Reshaping a minibinder against Eupeodes corollae OBP7

The target is OBP7 from Eupeodes corollae: MKFFIILVTLVALTAAKYELKSREEWFNIQDYCDERFKVSPEFREKHKDDKYVPKEIFRTILCYLRGLELWNDSEGFSIDKLMVGLESVKDNIKNYNAVILRQSLAQCTSDKNTEGIAPFDWAYRCFKCFTDNRYIMEAFKVATFYKEDKKDADE

The starting design is a 71-residue minibinder: NKEEKRKEKIELWEEIKKLLRKTDSAIPLQIFLMGPFMDYFVFRDNDDDEELIEILEERVEKLEDEIKKNQ

Computed backbone of the complex, before any changes:
């Protein structure tokens, strides 16, 4: 059963447009990235108020993004794939507008002047730009803290 | 206090990760796709942490109920 679930998931990924990852796929990504890029609780506490995430923590975030196929070292961030995730929770995003959200992401990700810049530093530049955009960051926060239970529970 | 709220978010997130591994039932995959940003928001002080805590508490309750339902 476990091998069948993994096999079915992999076949679905190769046969269709980008789809949201399964929980098992996410667990594998999370375990790998967290083990590879451990960050001490003391370091997180020291930097809890930084405007931009420290590069030491961004290593872990980028590892997740690579595993989820939202970032590729050759092509950068995929706006289309980011939008798949955001559109899945669009009812929870205040003033959702797909055109504006795509334009906002493109402003941060369209600079292809990457000659001589390591993929990590390119991704970090994009993430800092996201951090400066309230519309993007509120959308990411809603997607992260998605709440649909009220519709399922009657109120 | 902000420190207490941040620590509560961290505890709830760790509990959610543990509970997710105990269930085979469907879970909103949006959490997993946007999960990279969970790390960013959980380990920081946010002005709206009280609301975030409520959301995480509801996720814990839902997961616990699903686990009980499948026992």
């Amino acid at each position: 059963m476990k091998f069948f679930i993994i096999l079915v998931t992999l076949v679905a990924l190769t046969a269709a447009k980008y789809e949201l990852k399964s929980r098992e796929e996410w667990f594998n990504i999370q375990d790998y990235c967290d083990e590879r890029f451990k960050v001490s609780p003391e370091f997180r506490e020291k930097h809890k108020d930084d405007k931009y995430v420290p590069k030491e923590i961004f290593r872990t975030i980028l590892c997740y993004l690579r595993g989820l196929e939202l970032w590729n070292d050759s092509e950068g961030f995929s706006i289309d794939k980011l939008m798949v995730g955001l559109e899945s929770v669009k009812d929870n995003i205040k003033n959702y507008n797909a055109v504006i959200l795509r334009q906002s992401l493109a402003q941060c990700t369209s600079d292809k002047n990457t000659e001589g810049i390591a993929p990590f530093d390119w991704a970090y530049r994009c993430f800092k730009c996201f951090t400066d955009n309230r519309y993007i960051m509120e959308a990411f926060k809603v997607a992260t803290f998605y709440k649909e239970d009220k519709k399922d529970a009657d109120e | 206090n902000k420190e207490e709220k941040r620590k509560e978010k961290i505890e709830l997130w760790e509990e959610i990760k543990k509970l997710l591994r105990k269930t085979d039932s469907a879970i909103p995959l949006q959490i997993f796709l946007m999960g990279p940003f969970m790390d960013y928001f959980v380990f920081r002080d946010n002005d709206d942490d009280e609301e975030l805590i409520e959301i995480l508490e509801e996720r814990v309750e839902k997961l616990e109920d699903e686990i009980k339902k499948n026992q």

The binder's second helix lies along a largely hydrophobic target surface that includes Y64, L65, F127, M137 and F140. Its first helix reaches target F27, D31 and E45, and its third covers target F145. All structures and binding effects described here are computed, not measured. Each variant is compared with the incumbent, the best design so far.

Following R21→H and P36→F, the target is predicted to be bound less well. In the first helix, histidine keeps arginine's packing on target F27 but loses the salt bridge to D31. In the second, phenylalanine gives up target Y64 and L68, keeping L65 and reaching F127. Either change could be responsible.

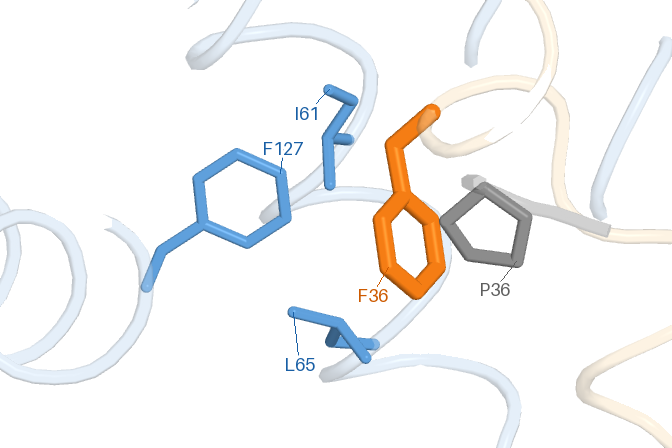
P36→F near target I61, L65 and F127, with the old binder overlaid on the new pose and, as in every close-up, the old side chain gray, the new orange and target residues blue. Throughout, dashed lines are the polar contacts of just the one model drawn; the description keeps to bonds found in a majority of the models.

The computed verdict on R6→D with D48→F is greatly reduced binding. Binder R6 paired with target E45, and loop residue D48 with target K141. Aspartate could repel E45, and phenylalanine cannot form a salt bridge. The complex has no reliable placement, so new contacts are unknown.

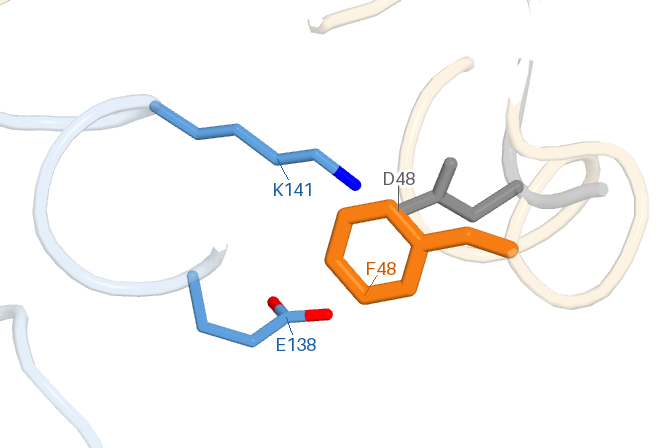
D48→F with target E138 and K141.

Swapped into the incumbent, R21→H and D45→E severely impair predicted binding. The binder shifts, and H21 holds neither target F27 nor D31. The longer acid at loop position 45 remains near target D49, leaving the like charges unresolved.

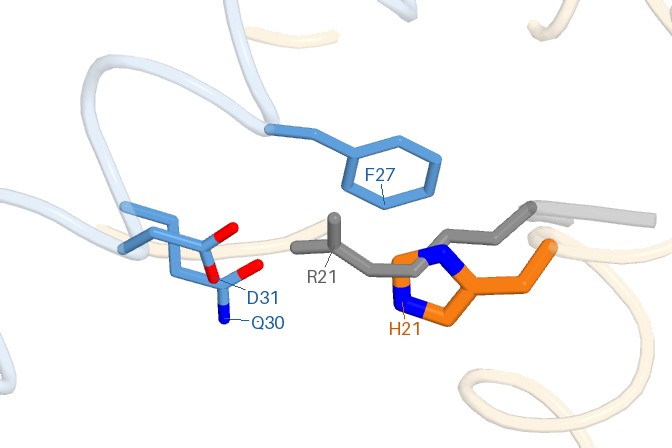
R21→H with target F27, Q30 and D31.

With D45→E and L56→K, the target is expected to be bound far less well, and the binder's position becomes uncertain. Position 45 stays negative, while third-helix L56, which rested against target F145, becomes charged. Lysine is plausibly a poor partner for that ring.

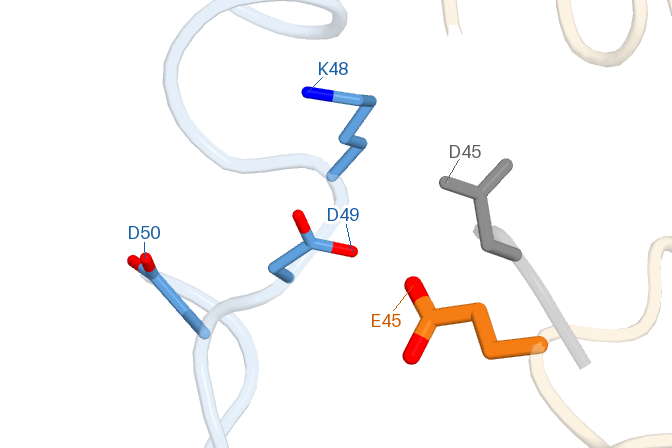
D45→E near target K48, D49 and D50, with the variant overlaid on the earlier pose.

For R21→T with E58→D, the prediction is much weaker binding, with no dependable pose. Threonine lacks the charge to pair with target D31, and aspartate may be too short to maintain the third helix's salt bridge to target K147. Every replacement of R21 has accompanied a loss, though never alone.

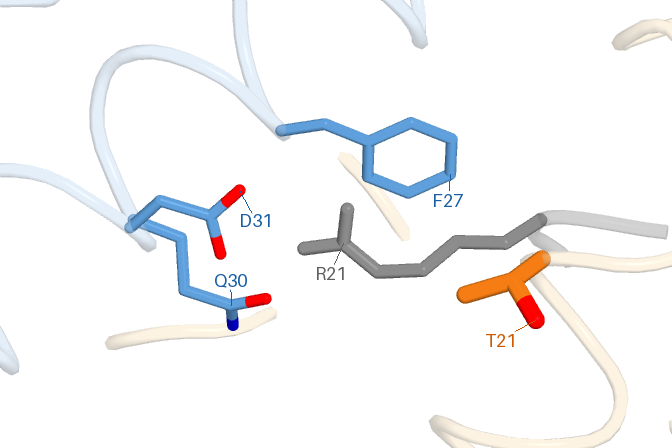
R21→T near target F27, Q30 and D31, with the variant overlaid on the earlier pose.

Introducing R6→I and F41→E sharply impairs modelled binding. Isoleucine drops the charge that paired with target E45. Second-helix F41 nestled among target M137, F140, K141 and F145, mostly nonpolar surroundings where a carboxylate would be costly to bury. No credible complex emerges.

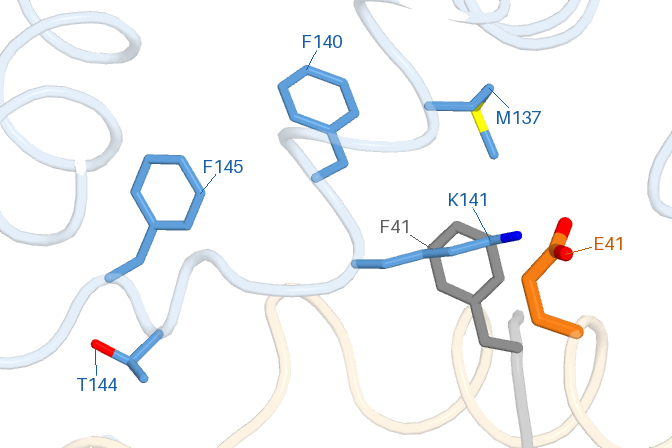
F41→E with target M137, F140, K141 and F145.

Following Q30→P and G35→L, the target is predicted to be bound better. Proline, near the start of the second helix where its ring is easily accommodated, keeps target V89 and adds Y146. Glycine only grazed target W26, whereas leucine packs against target W26, Q30, Y64 and L68. Binder I27 and I31 also settle onto W26. Filling vacant space probably helps, although the substitutions cannot be credited separately. This variant becomes the incumbent.

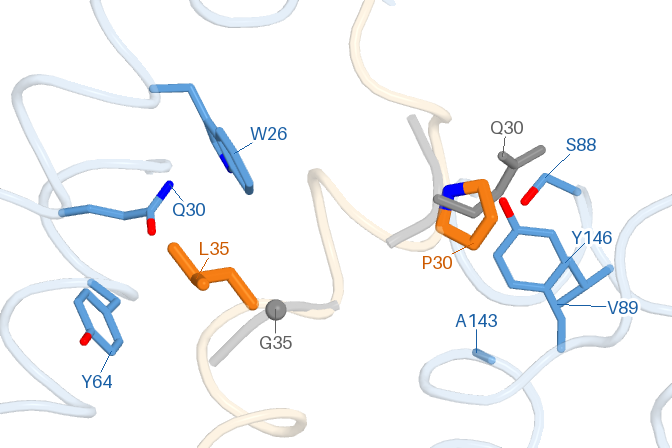
Q30→P and G35→L with target W26, Q30, Y64, V89 and Y146.

The computed verdict on I27→W with E58→Q is a large drop in binding. Loop residue I27 lay against target R23 and W26, but tryptophan finds no lasting contact, perhaps because it is too bulky. Binder T23 also loses its hydrogen bond to target R23. Position 58 only brushes the target before and after.

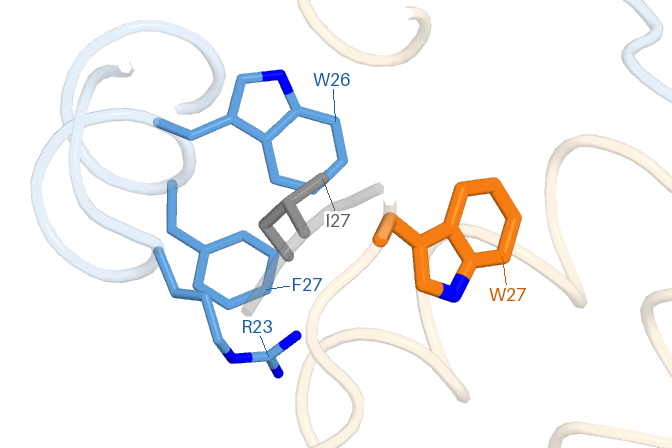
I27→W with target R23, W26 and F27.

Placed in the incumbent, Y40→Q and R44→M greatly weaken predicted binding and leave the pose unresolved. Second-helix Y40 covered target V53, F127 and M137, a hydrophobic patch that polar glutamine should suit poorly. Methionine's side chain cannot donate the hydrogen bond that the binder's loop arginine gave to the backbone of target D50.

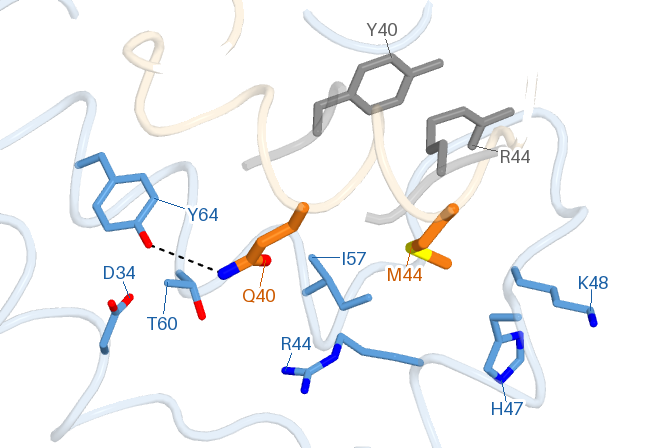
Y40→Q and R44→M with target D34, R44, K48 and Y64.

After L29→P and D39→E, both in the second helix, the target is expected to be bound far less well. Proline keeps target L20 but trades V84 and S88 for G85. Glutamate retains aspartate's charge yet loses its salt bridge to target R44, suggesting that side-chain length matters here.

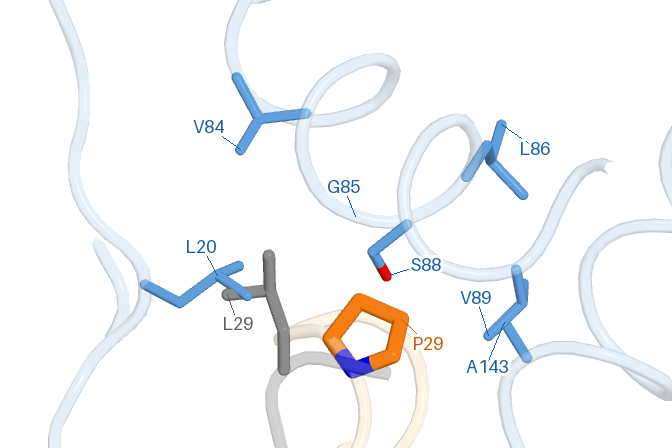
L29→P with target L20, V84, G85 and S88.

The verdict on I31→M with L35→M is essentially unchanged predicted binding. The binder shifts: M31 leaves target W26 and Y146 for T144, and M35 merely skims target Q30. New contacts, including binder W13 on target T144 and P28 on V89, may compensate. The incumbent stays.

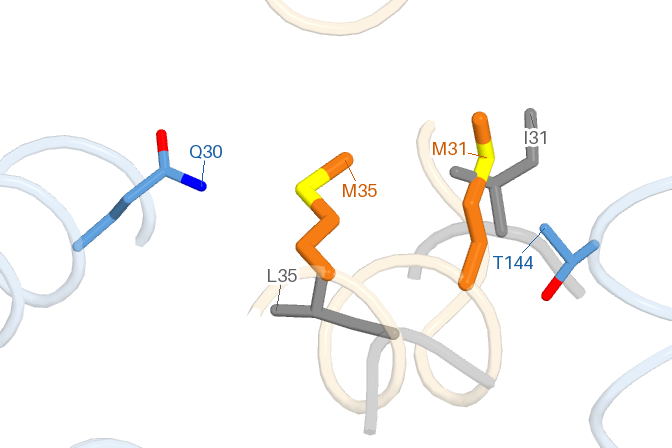
L35→M and I31→M near target Q30 and T144, with the old binder overlaid on the new pose.

Swapped into the incumbent, R6→Y and F32→I greatly boost modelled binding. Tyrosine gives up the salt bridge to target E45, but hydrogen-bonds to its backbone and packs on both E45 and K48. It also removes a positive charge beside K48, which now pairs with binder D45. Second-helix I32 keeps target W26 while releasing L20, K21 and L68, and binder M34 gains target T144. The smaller side chain may let the helix seat better, but neither substitution is tested alone. Both are carried forward.

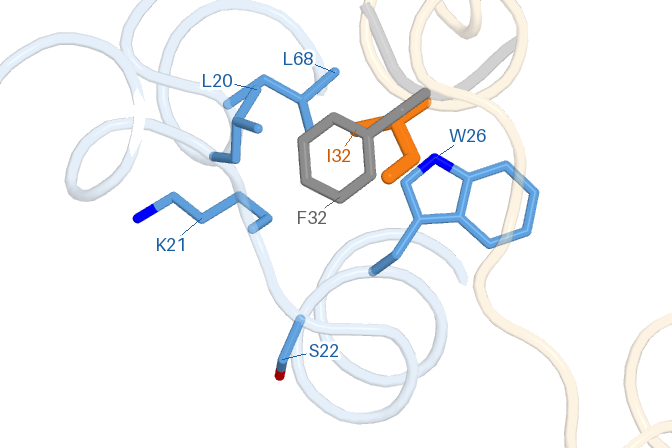
F32→I with target L20, K21, W26 and L68.

With R44→Q and L52→F, the target is predicted to be bound about as well as before. Glutamine loses packing on target K48 but preserves the hydrogen bond to the D50 backbone, so that bond needs no positive charge. In the third helix, phenylalanine covers target K141 and F145 as leucine did. Neither is kept.

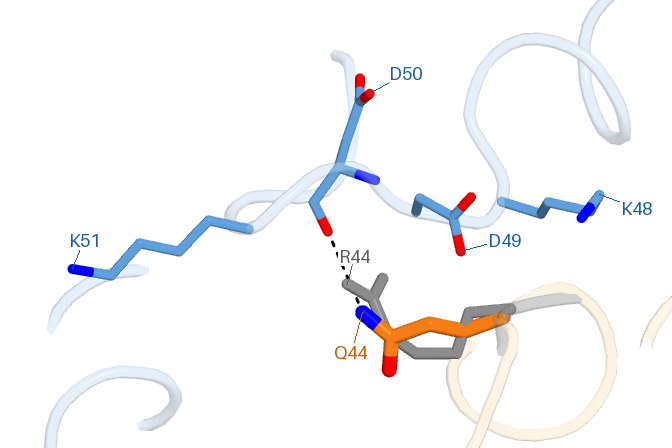
R44→Q with target K48, D49, D50 and K51.

The computed verdict on Y40→H with E58→N is much poorer binding. The binder moves, and histidine holds none of tyrosine's partners, target V53, F127 and M137. Position 58 has no persistent contact either way. As with glutamine, a smaller, more polar residue at 40 seems inadequate.

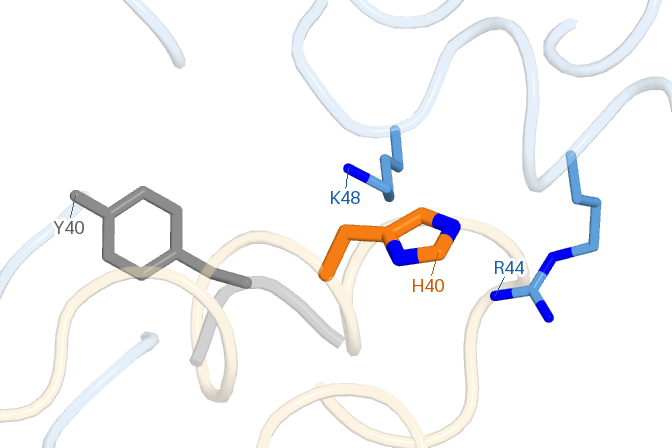
Y40→H near target R44 and K48, with the old binder overlaid on the new pose.

Introducing W13→H and P28→W strongly impairs predicted binding. First-helix W13 only grazed target W26 and Q30, and loop residue P28 only grazed Y146. Neither replacement makes a stable contact, and the binder shifts. Such slight contacts do not explain the loss, which might instead involve the binder's own shape.

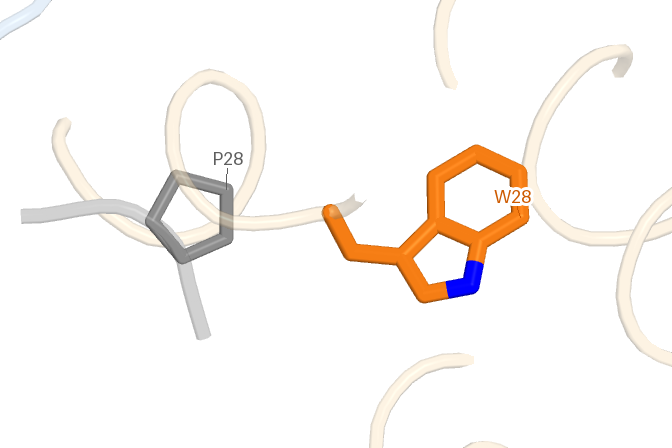
P28→W with the old binder overlaid on the new pose and no target residue near enough to draw.

Following F37→L and F41→I, the target is expected to be bound far less well. In the second helix, L37 keeps target F127 and F140 but loses L82, while I41 retains only K141, losing M137, F140 and F145. Both remain hydrophobic, so the missing reach and surface of the rings are the likely cause.

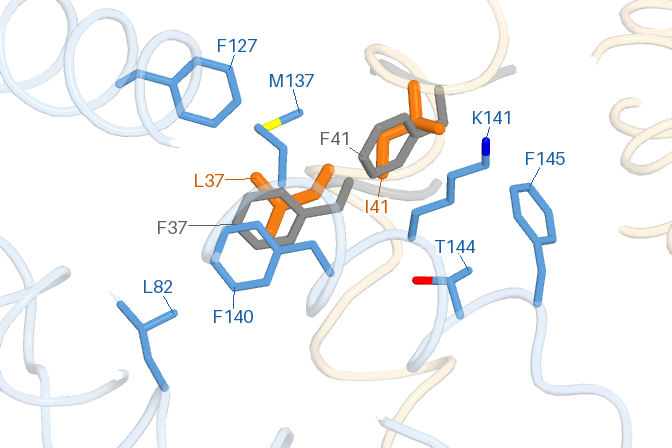
F41→I and F37→L with target L82, F127, M137, F140, K141 and F145.

For P36→I with F43→E, the prediction is a steep fall in binding. These second-helix positions keep their partners, target Y64, L65 and L68 for isoleucine and target R44 for glutamate, though no salt bridge forms. Local contacts explain little, but binder L20 loses target W26 and F27, hinting at a wider disturbance.

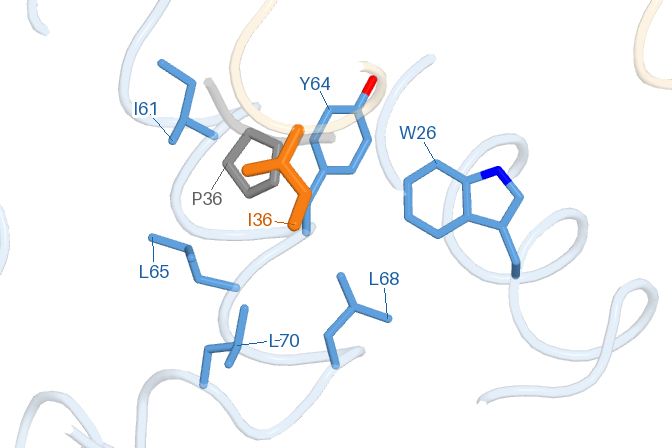
P36→I with target W26, Y64, L65 and L68.

The best design overall carries R6→Y, Q30→P, F32→I and G35→L. It has a confidently modelled interface and is predicted to bind far better than the start.

Its sequence is: NKEEKYKEKIELWEEIKKLLRKTDSAIPLPIILMLPFMDYFVFRDNDDDEELIEILEERVEKLEDEIKKNQ

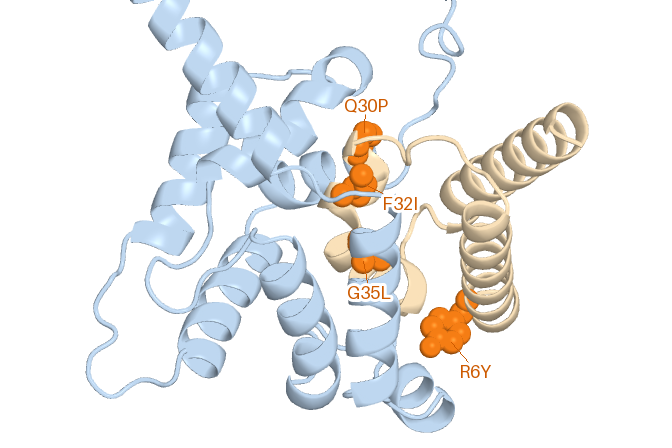
The final complex, with the target pale blue, the binder pale orange and side chains that differ from the start as orange spheres.

Because substitutions came in pairs, single-position lessons remain inferences. The predictions favor a hydrophobic second helix, with large aromatics at binder positions 37, 40 and 41 against target F127, M137 and F140. They favor prolines at 30 and 36, leucine at 29, and medium-sized nonpolar side chains at 27, 31, 32 and 35 around target W26, though methionines at 31 and 35 are tolerated. Leucines at 52 and 56 cover target F145, with room for phenylalanine at 52.

Among the binder's polar contacts, the predictions favor tyrosine at 6 beside target E45 and K48, arginine at 21 for D31, aspartates at 39, 45 and 48 for R44, K48 and K141, and a hydrogen-bond donor at 44 for the D50 backbone. They argue against shrinking the central aromatics or making them polar, lengthening the aspartates at 39 and 45, and putting tryptophan at 27 or 28.